Engineer: How does a binder cover exposed aromatic and methionine side chains while satisfying the charges and backbone groups around them? That is the problem at this site on a Nocardiopsis carboxymuconolactone decarboxylase family protein.

The target is: MGSPRAQMAHHLPEAYTELARLSAVLDGVLDDGLHTLVKLRASVLNGCAFCVDMHTREALEAGTSPQRVALVAAWREAGGHFTEVERAVLAVVDALTRLDGDGLPDEVHDAAAAHLSEREMVALVTAVGLVNLYNRLGIGTGMTPPVR

The starting minibinder is: SKKEVIAEIEALFVKILAKLKALKKRLKNSKNKKKRKILSVAKGFLDTIIMAFGEFQTSDGKAVAKDILEGLKQWLENFLDFVENKLIKGANQ

Here is the predicted structure of the unmutated complex.
Amino acid sequence: MGSPRAQMAHHLPEAYTELARLSAVLDGVLDDGLHTLVKLRASVLNGCAFCVDMHTREALEAGTSPQRVALVAAWREAGGHFTEVERAVLAVVDALTRLDGDGLPDEVHDAAAAHLSEREMVALVTAVGLVNLYNRLGIGTGMTPPVR
Amino acid sequence: SKKEVIAEIEALFVKILAKLKALKKRLKNSKNKKKRKILSVAKGFLDTIIMAFGEFQTSDGKAVAKDILEGLKQWLENFLDFVENKLIKGANQ
Repeated sequence: MGSPRAQMAHHLPEAYTELARLSAVLDGVLDDGLHTLVKLRASVLNGCAFCVDMHTREALEAGTSPQRVALVAAWREAGGHFTEVERAVLAVVDALTRLDGDGLPDEVHDAAAAHLSEREMVALVTAVGLVNLYNRLGIGTGMTPPVR
Repeated sequence: SKKEVIAEIEALFVKILAKLKALKKRLKNSKNKKKRKILSVAKGFLDTIIMAFGEFQTSDGKAVAKDILEGLKQWLENFLDFVENKLIKGANQ
């Protein structure tokens, strides 16, 4: 591997404190299963290997099958392996992670809003932003998952 | 020495992780509103400590200035105090 990169833990560890506070607020609002899918899907899309490893382990410990974890990478074609609510949430994650010029299309927003309260919708949008930030930290500082 | 500071940092990470994991397990099924909030805080900080430890383990501590490592050590000491005196103590009430 190349030279070590500068680390947030070394130079700005207090920023982790603030990120943890935000994470705690979101966790108290979003369903645990949905929140885990948000974190895992964004991490797959952004290619943060450390984050994928971390959130895969979290999902498995919470009882998510290895099959469902693997299918997150291809959820659009996974049919009933994901519920209607889960698919709506995953579509929001994709739109807000890619941000490919269409923003958050009304139909994607409305499909999720049909299942979530306004408070939960705001938490979802914010949670996508937060996991994307963590993904950029993992990639930007050169983190790799440990061998197990 | 720098070697001693690195070892202390690692020990602090391990200790904090163990305490947060135990607290999460303890509060997993609580329906008490205060304990549910403590659980959410514990989960958020657990994620943060996992990320910070991953950064530390990826880096070569020998390449980092000692005063920077002392700063990280101080943050971890303050954080351990928070876990013990706010989260764990709060969960006991």

Analyst: The binder's helix 2 lies across target Y16, F50, M54 and Y134, with helix 3 alongside, near target H10 and P13. All structures and binding effects here are computed, not measured. Each step is compared with the parent sequence, the best design up to that point.

Engineer: What does A52I do in helix 2?

Analyst: It is predicted to impair binding severely. Alanine rests against target Y16, while the isoleucine variant cannot be placed reliably. A branched side chain probably lacks room.

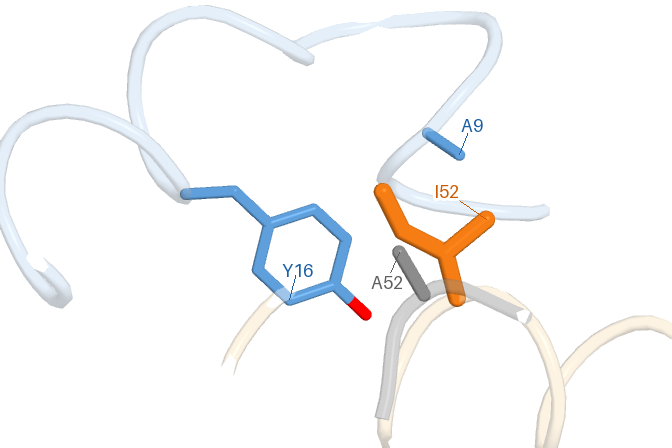
A52I beside target A9 and Y16, with the old side chain gray, the new one orange and target residues blue. Here and below, any dashes link polar atoms that lie close in one sampled model; the text goes by what most predictions agree on, which may be fewer bonds.

Engineer: And T48Y, one turn earlier?

Analyst: That is predicted to diminish binding. Tyrosine reaches target L19 but loses threonine's hydrogen bond to target Y134, and binder W75 loses contacts with target Y16 and T17. The ring may crowd the interface.

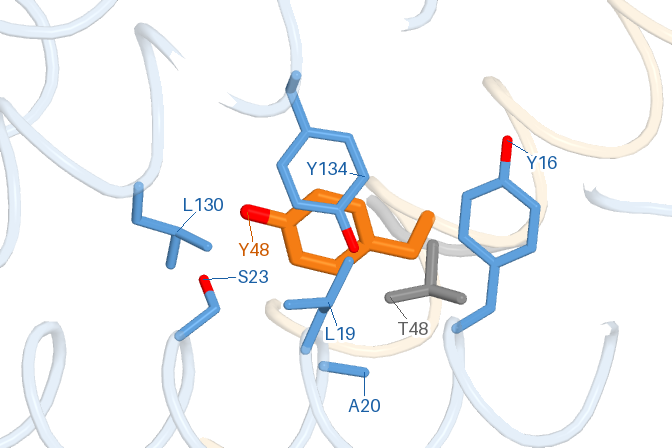
T48Y among target Y16, L19, A20 and Y134.

Engineer: What about S40A, also in helix 2?

Analyst: Predicted binding stays about the same. Alanine still touches target D27 without serine's hydrogen bond, so that bond seems dispensable.

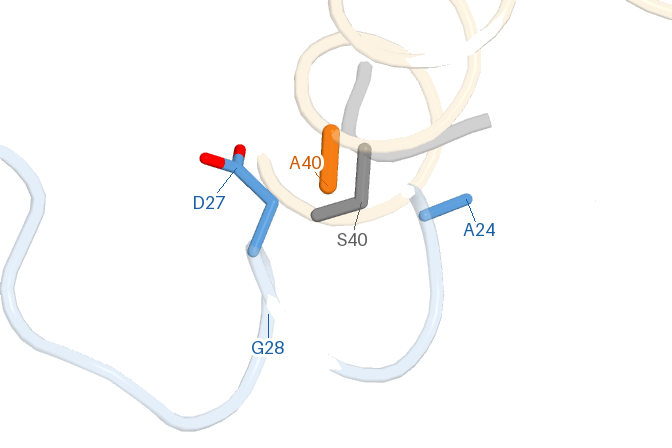
S40A near target A24, D27 and G28.

Engineer: How does I50L/W75L fare, across helices 2 and 3?

Analyst: The pair is predicted to impair binding. Binder L50 keeps target M54 but loses F50. Binder L75 retains only target P13, giving up tryptophan's contact with Y16 and hydrogen bonds to T17 and the P13 backbone. Either change could be responsible.

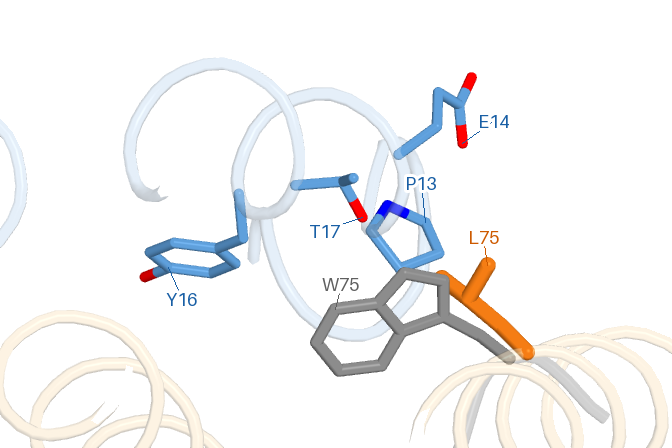
W75L near target P13, Y16 and T17.

Engineer: What happens with T48A?

Analyst: It is predicted to boost binding, and joins the parent sequence. Alanine keeps target Y16 while losing A20 and the hydrogen bond to Y134. Together with the tyrosine result, this suggests that small size matters more here than a hydroxyl.

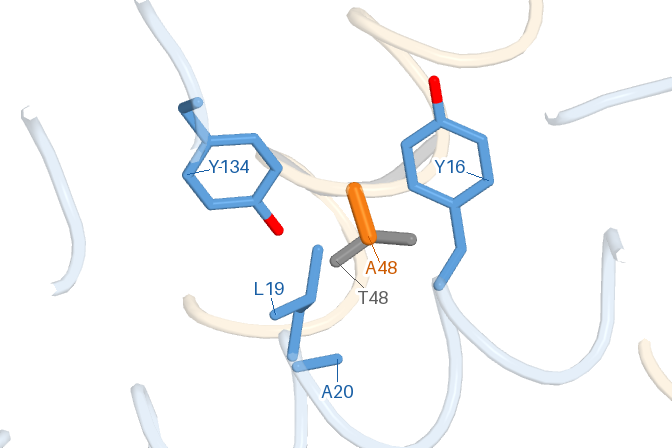
T48A among target Y16, A20 and Y134.

Engineer: And its neighbor, D47E?

Analyst: This change is predicted to improve binding and is carried forward. Glutamate keeps the salt bridge to target K39, trades contact with M54 for Y134, and hydrogen-bonds to S23. Its extra methylene probably supplies useful reach, although target E58's like charge remains close.

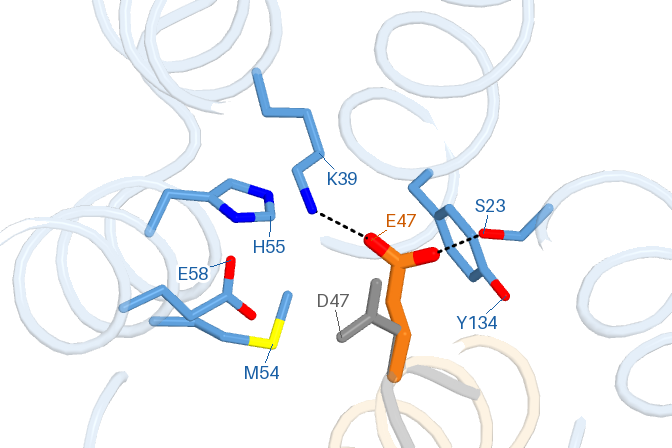
D47E with target S23, K39, E58 and Y134.

Engineer: What follows from S40D/K43H in helix 2?

Analyst: It is predicted to diminish binding sharply, and no dependable bound arrangement emerges. In the parent sequence, binder S40 hydrogen-bonds to target D27 and binder K43 forms a salt bridge with it. Adding an acid while removing a positive charge plausibly causes repulsion, though the effects are not separated.

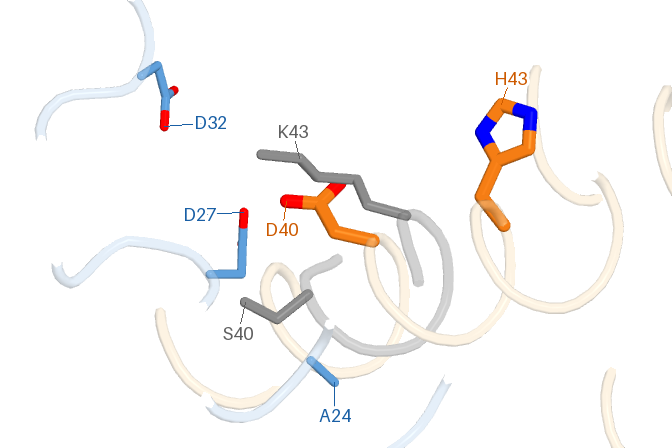
S40D/K43H laid onto the earlier design's pose, beside target A24, D27 and D32.

Engineer: How about E55Y, further along that helix?

Analyst: E55Y is predicted to impair binding. Glutamate hydrogen-bonds to target Y16, T141 and the backbone of M8 and A9. Tyrosine loses these bonds and lies against target Q7 and M143, apparently a poor substitute for a polar network.

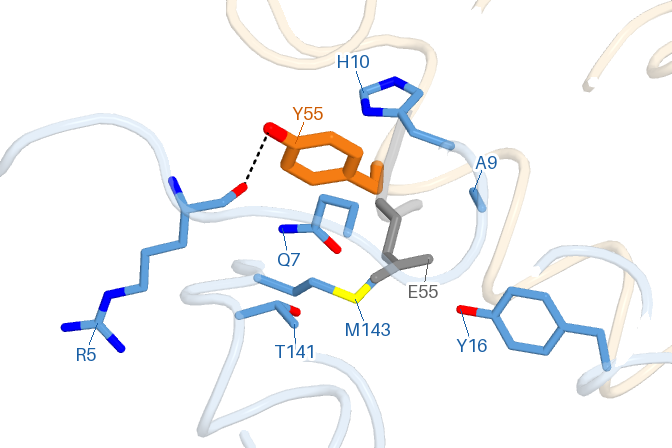
E55Y with target Q7, A9, Y16, T141 and M143.

Engineer: What of G61A/F79V, in the loop and helix 3?

Analyst: Together they are predicted to boost binding, and both enter the parent sequence. Neither position contacts the target steadily, before or after, so direct contacts don't explain it. Elsewhere, binder V41 meets target A24, binder K43 pairs with target D32, and binder W75 bonds to the target P13 backbone, perhaps reflecting altered seating.

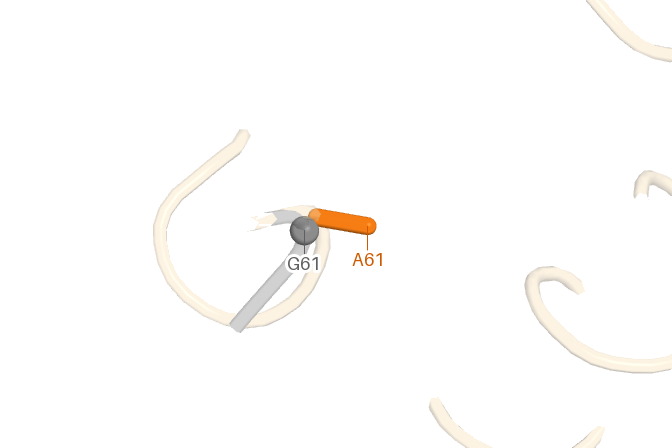
G61A, with no target residue close enough to draw.

Engineer: What does E55Q do?

Analyst: It leaves predicted binding essentially unchanged, so glutamate stays. Glutamine preserves the hydrogen bonds to target Y16 and the M8 and A9 backbone, suggesting that these matter more than the charge.

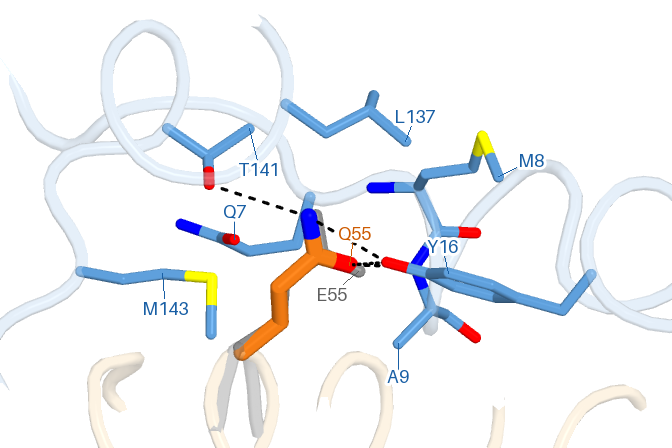
E55Q with target M8, A9, Y16 and T141.

Engineer: And T58S, at the end of helix 2?

Analyst: Binding is predicted to hold level. Threonine only grazes target Q7 and the stretch from T141 to T144, and serine brushes M143 and T144. The methyl group seems to contribute little.

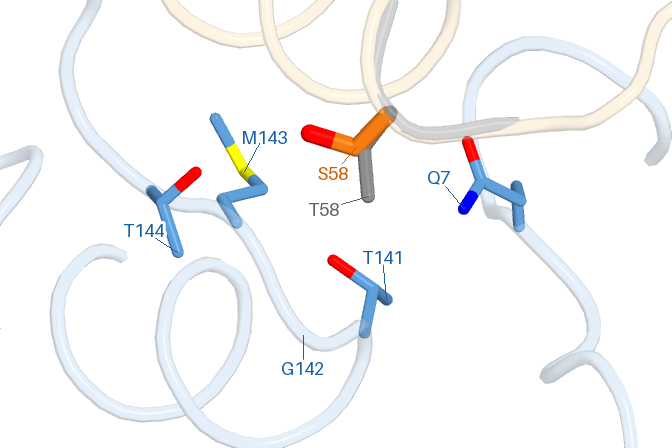
T58S near target Q7, M143 and T144.

Engineer: How does G54P/F82S turn out, in helices 2 and 3?

Analyst: This step is predicted to impair binding greatly, leaving no trustworthy pose. Binder G54 originally skims target F50 and M143, and binder F82 skims target R21. Proline may disrupt the helix, while losing phenylalanine could loosen the binder's fold.

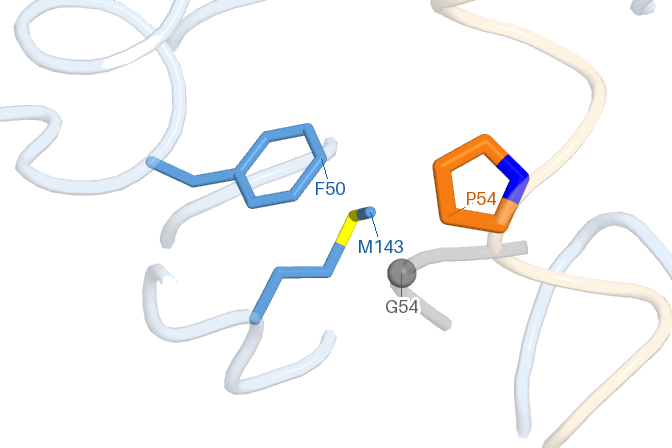
G54P beside target F50 and M143.

Engineer: What about M51F, in the middle of the interface?

Analyst: Predicted binding is much the same, and methionine stays. Both side chains touch target Y16, F50, Y134 and M143. The ring adds target C51, L137 and G138 but loses M54, so the pocket appears to accept either hydrophobic shape.

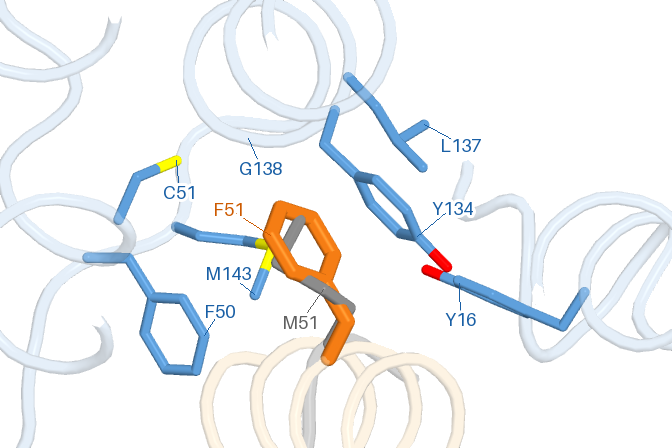
M51F among target Y16, F50, C51, Y134 and L137.

Engineer: And combined, as M51F/T58N?

Analyst: The combination is predicted to leave binding about where it is, and is not kept. Phenylalanine repeats its contacts, while asparagine replaces threonine's glancing touch with hydrogen bonds to target T144. Those may merely replace bonds to water.

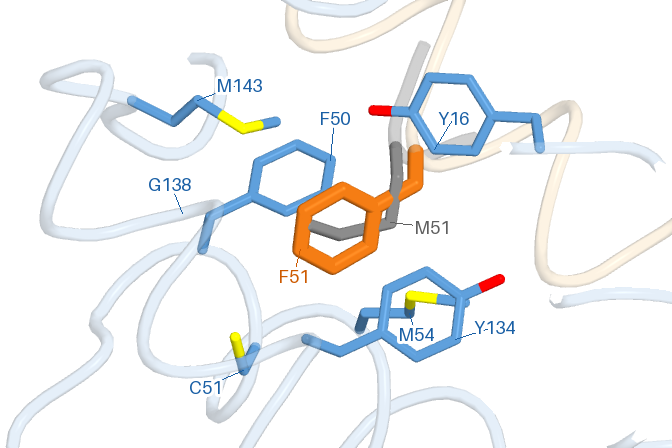
M51F among target Y16, F50, M54 and M143.

Engineer: What comes of A52Y/W75S?

Analyst: It is predicted to diminish binding markedly. Binder Y52 adds target A9 and P13 to its Y16 contact, but binder S75 loses tryptophan's hydrogen bonds and its hold on target Y16. Binder E55 also packs less closely against Y16. Crowding and the missing indole may both contribute.

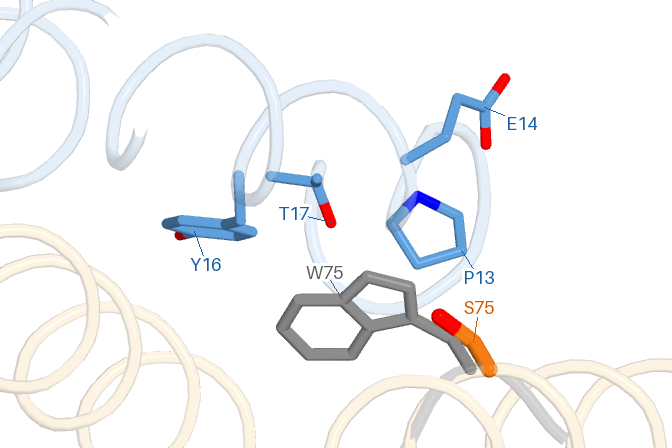
W75S near target P13, Y16 and T17.

Engineer: How does E47W/E55Y compare?

Analyst: These changes are predicted to impair binding. Binder W47 spreads over target M54, H55, L130 and V131 but sacrifices the K39 salt bridge and S23 hydrogen bond. Binder Y55 again loses its polar network. Since E55Y is unfavorable alone, tryptophan's own effect is uncertain.

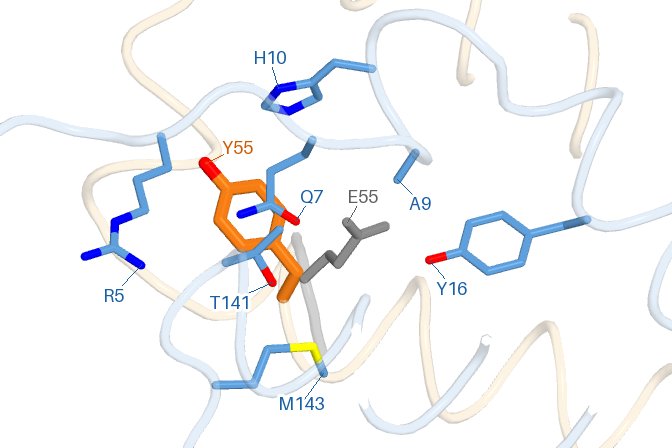
E55Y with target Q7, H10, Y16 and M143.

Engineer: And K28Q, over in helix 1?

Analyst: No appreciable shift in binding is predicted. Lysine has no lasting target contact, and glutamine scarcely reaches target D32, consistent with a peripheral position.

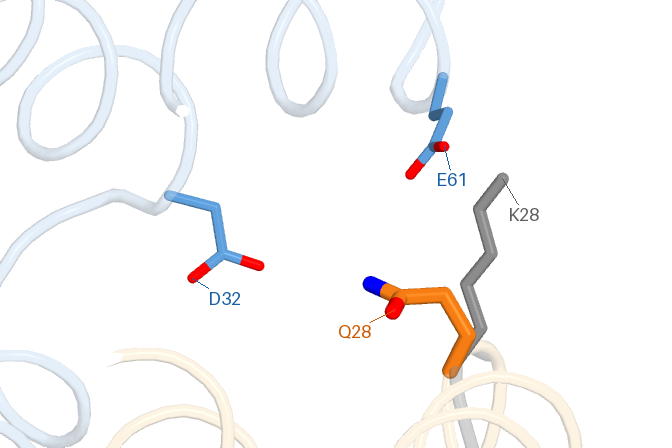
K28Q near target D32 and E61.

Engineer: What does G54V/W75K do?

Analyst: It is predicted to diminish binding steeply. Valine presses against target F50 and M143, which glycine only skims, while binder I50 loses target F50. Lysine keeps target P13 but loses tryptophan's Y16 contact and hydrogen bonds. Valine may displace a neighbor, but neither change is isolated.

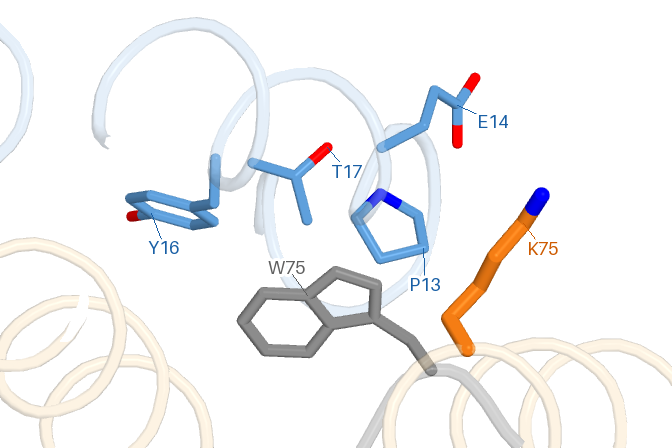
W75K near target P13, E14, Y16 and T17.

Engineer: Which design ranks highest overall?

Analyst: The one carrying D47E/T48A/G61A/F79V, which is predicted to improve binding greatly over the start and has a confidently modelled interface.

Its sequence is: SKKEVIAEIEALFVKILAKLKALKKRLKNSKNKKKRKILSVAKGFLEAIIMAFGEFQTSDAKAVAKDILEGLKQWLENVLDFVENKLIKGANQ

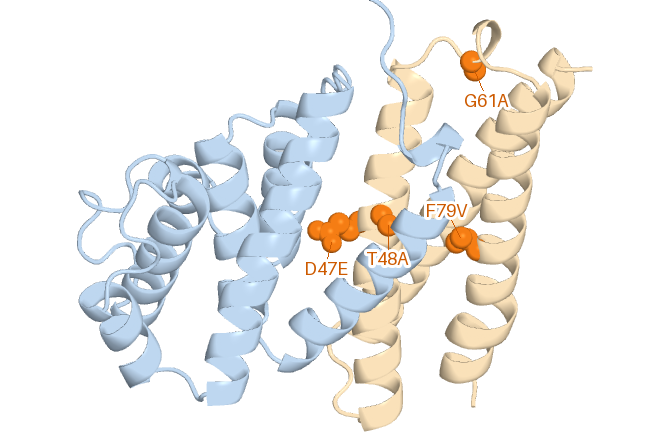
The final complex, with the target pale blue, the binder pale orange and the side chains of D47E/T48A/G61A/F79V as orange spheres.

Engineer: So what does this target want from a binder?

Analyst: The predictions favor a hydrophobic center on helix 2: I50 against target F50 and M54, methionine or phenylalanine at binder position 51, and alanines at 48 and 52 against target Y16. Around it, they favor glutamate at 47 to reach target S23 and K39, and glutamate or glutamine at 55 to bond to the target backbone. Binder A61 and V79 help as a pair, apparently indirectly.

They also favor keeping binder K43 by target D27 and D32, glycine at 54, and W75 against target P13, Y16 and T17, though that evidence comes only from paired changes. They argue against bulk at binder positions 48 and 52, tyrosine at 55 and, less certainly, proline within helix 2 or an acid facing target D27.